# Mutating a minibinder against Tfu_2666

The target is the UPF0336 protein Tfu_2666 from *Thermobifida fusca*.

Target sequence: MAINRDYLGRAYELPEPYEVTRVKIREFADAISDPNPLYRDPAHAKEAGYTDVIAPPTFPIILSMEGAGQAIADPELALDFSRVVHGDQRFRYSRPLQAGDVVTCRTTITDIKSLAGNEMLTLESEIATTAGEHVVTSVTMLVVRGDAPSGT

Starting binder: SEFGERLKIHLKALKVDLRNLLDSDEKSVEVDGVEYPAELIGSTPDRKVWEAKIKRKRNYIKIIEFRKFDDGTIEIAAKIRRDNN

Every structure and every change in binding described here is predicted, not measured.

## Arg6Met, Lys15Arg and Gly42Glu

Each mutant is compared with the reference, the best design so far, initially the starting binder. Its loop residue Lys15 hydrogen-bonds to the backbone of target Ile32 and Ser33, while Arg6 and Gly42 make no lasting contact. How do these mutations change affinity?

Result: They are predicted to lower it. Arg15 keeps the bond to target Ser33 and meets Asp34, but loses the bond to Ile32. The blame cannot be pinned on one mutation.

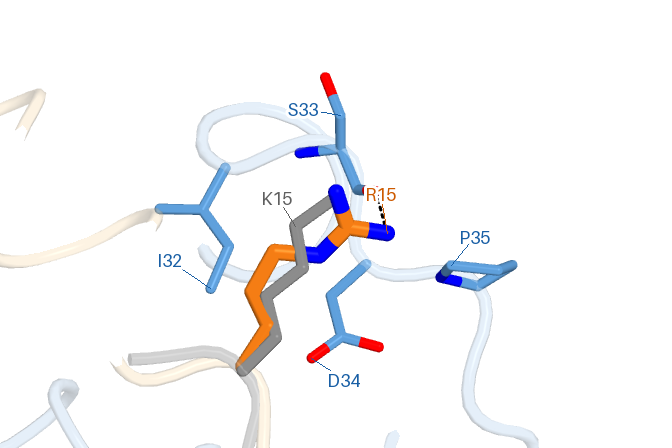
Lys15Arg, with the old side chain gray, the new one orange and target Ile32 to Pro35 blue. In every panel, a dashed line is a polar contact in that particular model; only those that persist from model to model count as bonds in the text.

## Ile74Glu and Lys79Tyr

On binder strand 6, Ile74 pairs backbones with target Tyr93, and Lys79 lies near the like-charged target Arg90. Would this mutant lose grip?

Result: Yes, its predicted grip loosens greatly. The backbone pairing survives, and Tyr79 rests against target Asp88. Putting a charge at hydrophobic position 74 may be the costly part.

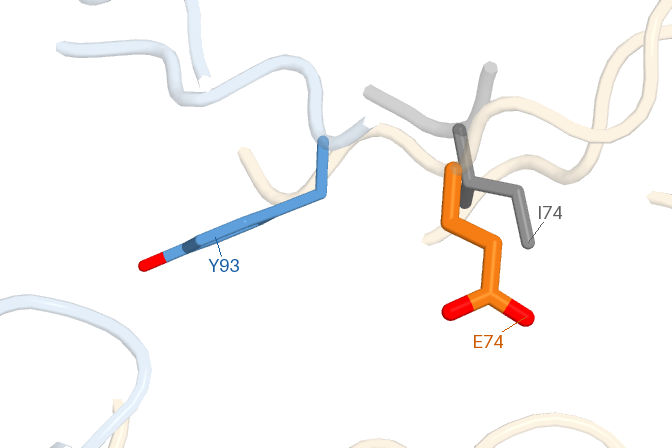
Ile74Glu beside target Tyr93.

## Gly72Phe and Lys79Gln

Binder Gly72, on strand 6, grazes target Tyr93, while Lys79 neighbors target Arg90. Gain, loss or no change?

Result: A large predicted loss, with no reliable placement of the binder. Glycine may permit a backbone shape or tight fit that phenylalanine cannot.

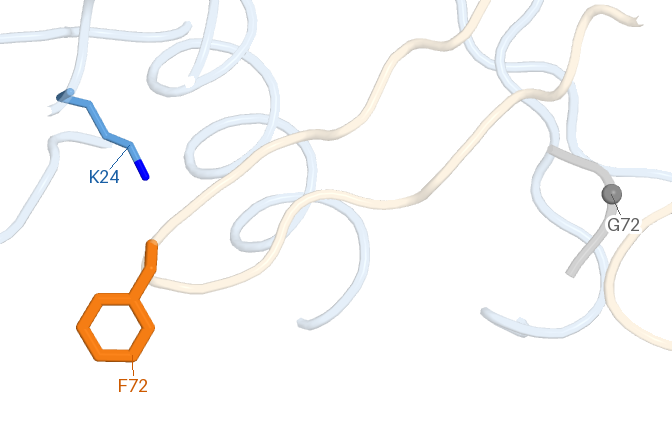
Gly72Phe with target Lys24.

## Leu11Phe and Thr73Asn

Leu11, in binder helix 1, nestles against target Thr58 and Ile61. Binder Thr73 lies along target Arg92 to Ser94, hydrogen-bonding to the arginine. Do these mutations strengthen binding?

Result: No, modelled binding weakens. Phe11 trades target Ile61 for Phe91, Asn73 loses the hydrogen bond, and the binder shifts, displacing its Phe3. The ring may be too bulky for the helix's original seat.

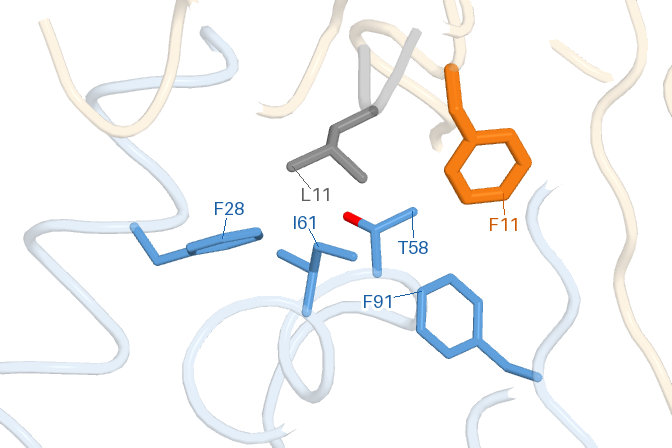
Leu11Phe among target Phe28, Thr58, Ile61 and Phe91.

## Lys12Met and Asp71Glu

The binder's helical Lys12 brushes target Ala31 and Ile32, and its loop residue Asp71 forms a salt bridge with target Arg92. Does this pair improve, impair or maintain binding?

Result: It likely maintains predicted binding. Met12 settles against target Ile32 while Glu71 loses the bridge. The effects may cancel, or both may be small.

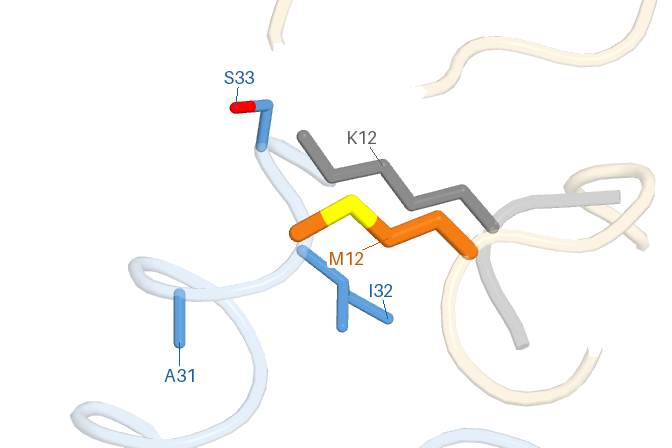
Lys12Met beside target Ala31, Ile32 and Ser33.

## Arg19Phe and Phe69Glu

Binder loop residue Arg19 skims target Leu38, Ala48 and Tyr50, and Phe69, on binder strand 5, leans on target Arg92. Suppose both are mutated: what happens to binding?

Result: It is expected to weaken. Phe19 fits against target Ala48 and Tyr50, but Glu69 finds no stable partner. Target Arg92 may favor a flat ring here over an opposite charge.

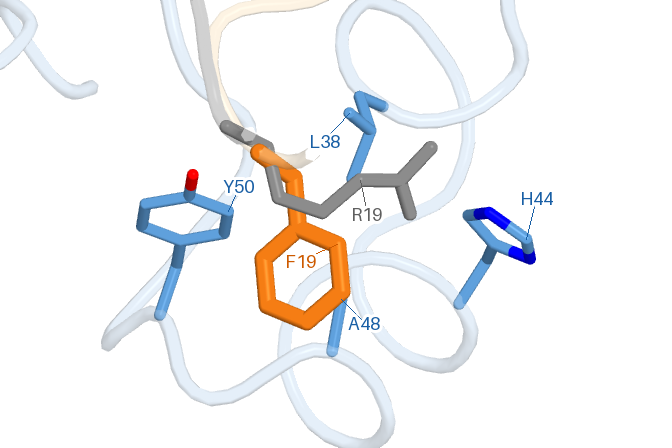
Arg19Phe near target Leu38, His44, Ala48 and Tyr50.

## Arg19Glu and Arg67Glu

Binder Arg19 makes only glancing contact, and Arg67, on strand 5, sits near the positive target Arg90. How does reversing both binder charges change affinity?

Result: Computed affinity falls. Glu19 hydrogen-bonds to target Tyr50 and the like-charge pairing disappears, but binder Phe3 leaves target Val85 and His86. That disturbance of the helix may outweigh the local gains.

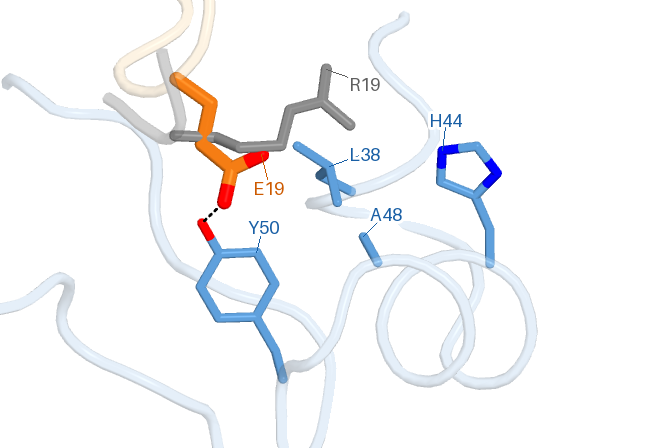
Arg19Glu near target Leu38, His44, Ala48 and Tyr50.

## His10Gln and Lys15Arg

His10, in binder helix 1, has no consistent partner, while Lys15 bonds to the backbone of target Ile32 and Ser33. Would this mutant lose grip?

Result: No, its predicted grip tightens, and it becomes the reference. Gln10 contacts target His86. Arg15 retains the backbone bonds and also lies against target Ile32 and Asp34. Lys15Arg appeared in a weaker mutant too, so the gain may come from Gln10 or the combination.

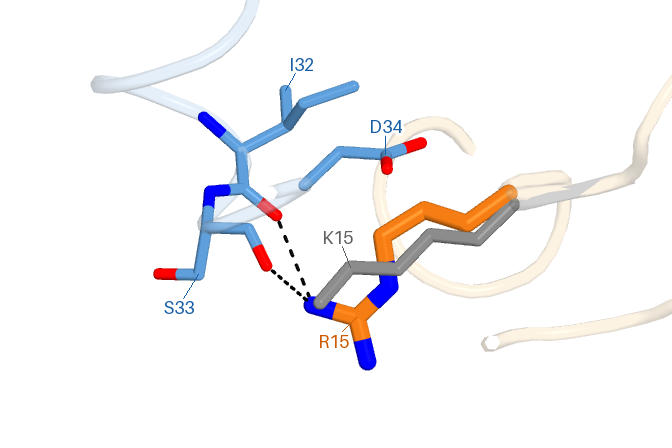
Lys15Arg beside target Ile32, Ser33 and Asp34.

## Arg6Met, Asp46Asn and Arg67Glu

In this reference, Arg6 rests on target Val85, loop residue Asp46 has no regular contact, and Arg67 remains near target Arg90. Gain, loss or no change?

Result: A large computed loss. Met6 only brushes target His86, and Arg15 loses its bond to target Ile32. These modest changes hardly explain so large a drop.

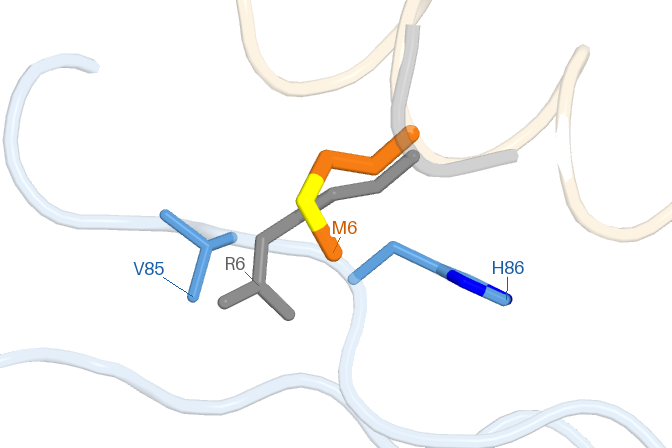
Arg6Met near target Val85 and His86.

## Leu7Phe, Glu65Gln and Gly72Thr

The binder's helical Leu7 tucks against target Ile61, Met65 and His86. Its Glu65 forms a salt bridge with target Arg90, and its Gly72 grazes target Tyr93. Do these mutations strengthen binding?

Result: No, predicted binding is far weaker, and the binder's position is uncertain. Crowding at position 7 or 72 and removal of the bridging charge are all plausible causes.

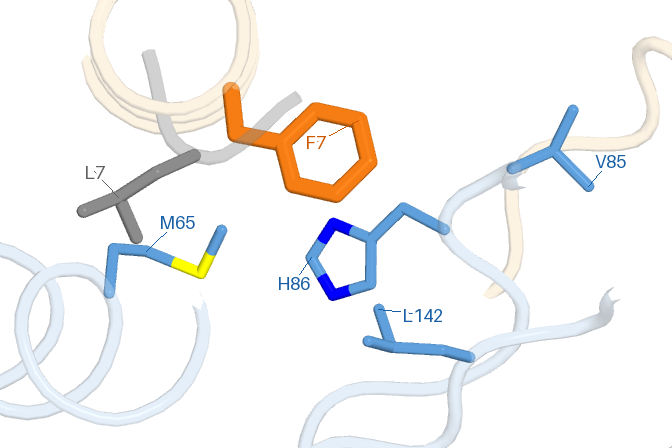
Leu7Phe with target Met65, Val85, His86 and Leu142.

## Arg6Met, Asn20Asp and Val31Leu

Binder Arg6 touches target Val85, whereas Asn20, in a loop, and Val31, on strand 1, lack stable target contacts. Does this set improve, impair or maintain binding?

Result: It improves modelled binding, and all three mutations join the reference. None of the new side chains holds onto the target. Binder Gln10, however, now hydrogen-bonds to target His86 and the Gly87 backbone, so the benefit may be indirect. It comes despite binder Glu65 losing its salt bridge.

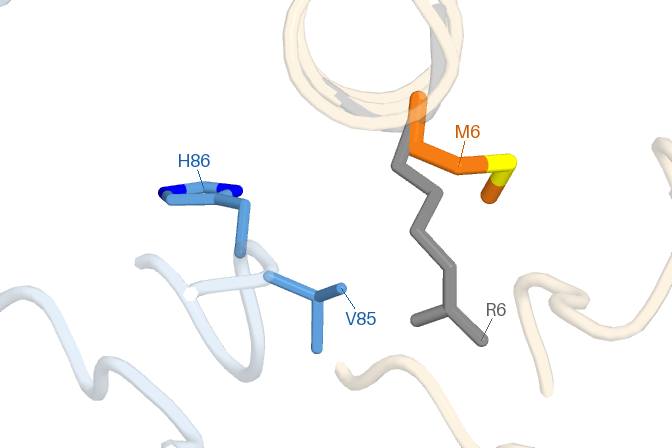
Arg6Met alongside target Val85 and His86.

## Phe3Met and Leu18Met

Phe3, in binder helix 1, covers target Met65, Val85, His86 and Leu142. Binder loop residue Leu18 meets target Pro57 and Tyr93. What happens if both become methionine?

Result: Little change is predicted, and the reference stands. Met3 covers a smaller patch, target Val84 and Val85, while Met18 adds target Pro96. Both sites appear to tolerate a flexible hydrophobic substitute.

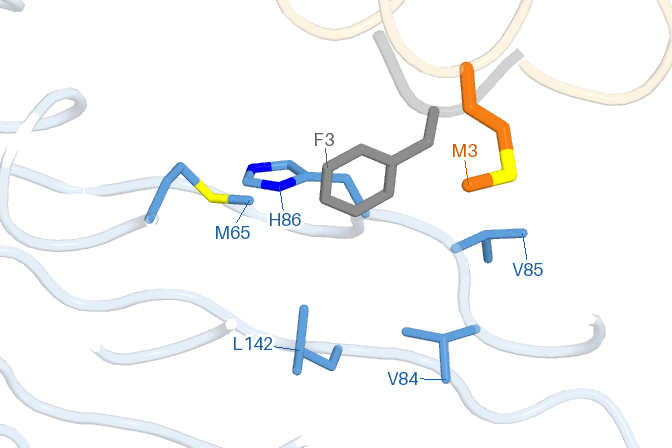
Phe3Met among target Met65, Val84, Val85, His86 and Leu142.

## Phe3Val, Leu7Asp and Arg81His

Binder Phe3 and Leu7 share the largely hydrophobic surface around target Met65, and Arg81, on strand 6, forms a salt bridge with target Asp88. How does this trio change affinity?

Result: Predicted affinity drops sharply, and no trustworthy arrangement emerges. Aspartate against a greasy surface is a likely cause, though the smaller Val3 and the missing arginine could contribute.

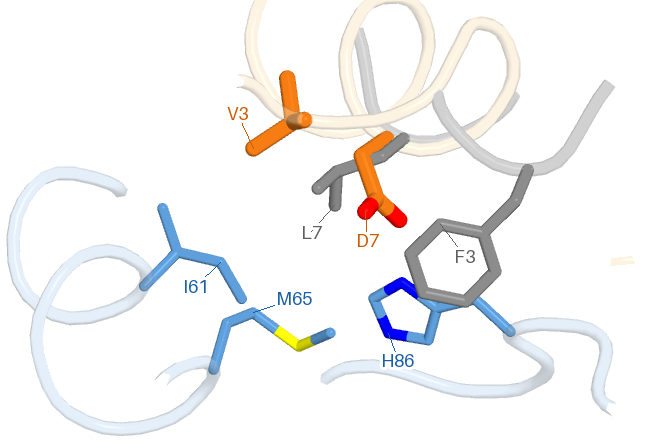
Phe3Val and Leu7Asp with target Ile61, Met65 and His86.

## Lys62Val and Arg67Glu

Lys62 and Arg67 both lie on binder strand 5, and neither now engages the target consistently. Would this mutant lose grip?

Result: No, its computed grip tightens, making it the reference. The new residues also lack steady contacts, but binder Glu2 and Met6 reach target Val85, and Met6 meets target His86. Contacts at the mutated sites do not explain the gain. Arg67Glu also occurs in two weaker mutants, so its value may depend on context.

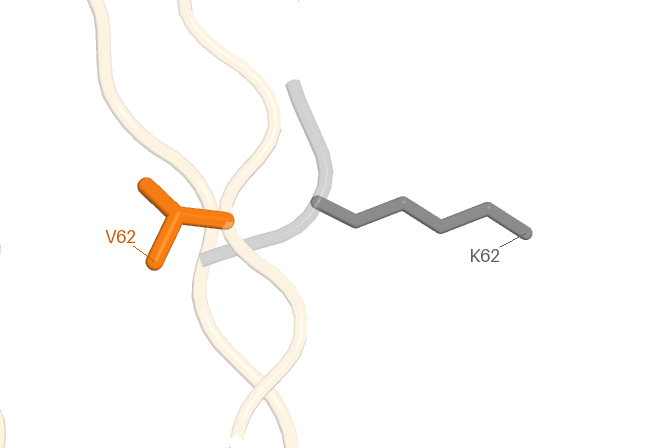
Lys62Val, with no target residue close enough to draw.

## Leu18Trp and Thr73Gly

Binder Leu18 sits against target Pro57 and Tyr93, while Thr73 hydrogen-bonds to target Arg92 and touches Tyr93. Gain, loss or no change?

Result: Essentially no predicted change, so neither mutation is kept. Trp18 extends to target Ile54 and Pro96, while Gly73 gives up the hydrogen bond. The broader packing may offset that loss.

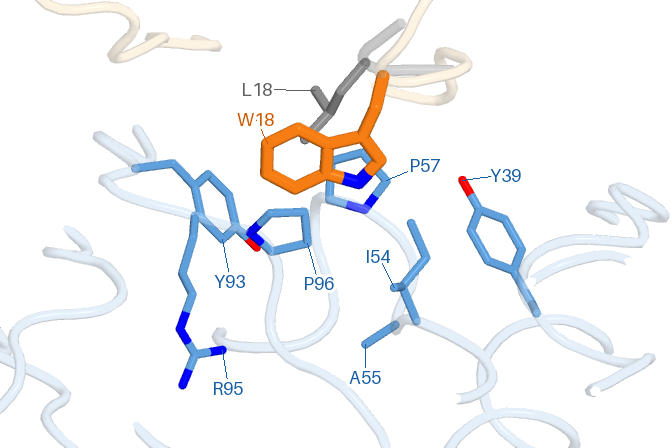
Leu18Trp among target Ile54, Pro57, Tyr93 and Pro96.

## Phe69Asp and Ile80Glu

Binder Phe69 leans on target Arg92, and Ile80, on strand 6, touches and pairs backbones with target Gly87. Suppose both become acidic: what happens to binding?

Result: It is predicted to weaken. Asp69 loses contact, and Glu80 exchanges target Gly87 for a backbone hydrogen bond with Asp88. As with Phe69Glu, an acid seems a poor substitute for the ring.

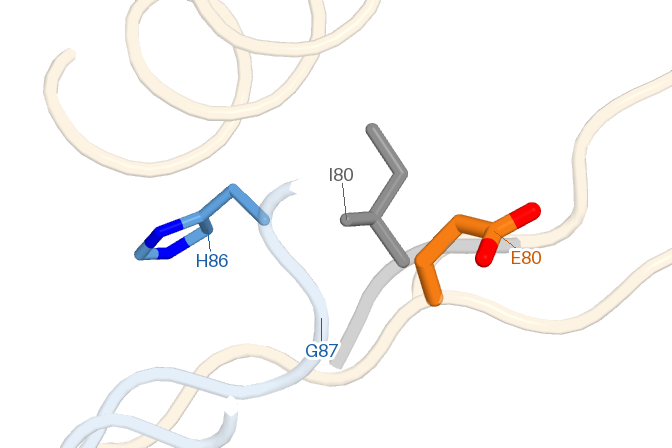
Ile80Glu beside target His86 and Gly87.

## What this target wants from a binder

The best design carries Arg6Met, His10Gln, Lys15Arg, Asn20Asp, Val31Leu, Lys62Val and Arg67Glu, and is predicted to bind far better than the starting binder.

Final binder: SEFGEMLKIQLKALRVDLRDLLDSDEKSVELDGVEYPAELIGSTPDRKVWEAKIKRKRNYIVIIEFEKFDDGTIEIAAKIRRDNN

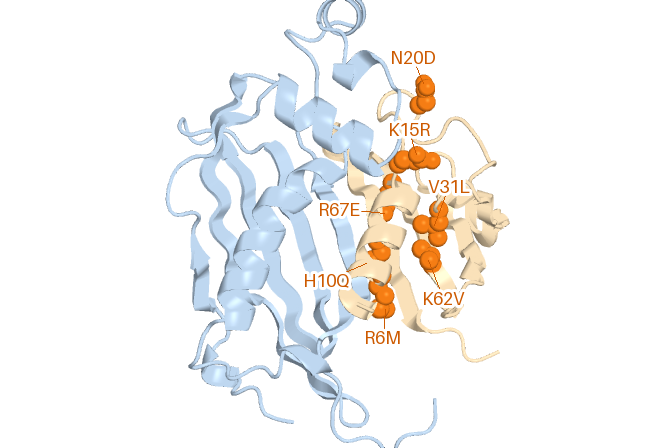
The final complex, with the target pale blue, the binder pale orange and mutated side chains as orange spheres.

The predictions favor a hydrophobic helix face, with binder Phe3, Leu7, Leu11 and Leu14 spread over target Thr58, Ile61, Met65, Val85 and Phe91. Beside it, they favor polar side chains that reach the target's backbone: Gln10 at target Gly87 and the neighboring His86, and Arg15 at target Ile32 and Ser33. Binder position 18 suits a hydrophobic residue and seems tolerant of size.

Binder strand 6 supplies the other anchor, pairing backbones through positions 74, 76, 78 and 80 with target Tyr93, Phe91, Gln89 and Gly87. Binder Glu65 and Glu75 complement target Arg90 in the final design, while Phe69 and Thr73 hold target Arg92.

The predictions disfavor mutants with acids at binder positions 7, 69, 74 or 80, phenylalanine at 7 or 11, or a replacement for Gly72 or Lys79. Because every mutant combines mutations, each warning is an inference. The favored designs leave the hydrophobic face and the pairing strand intact and change the residues around them.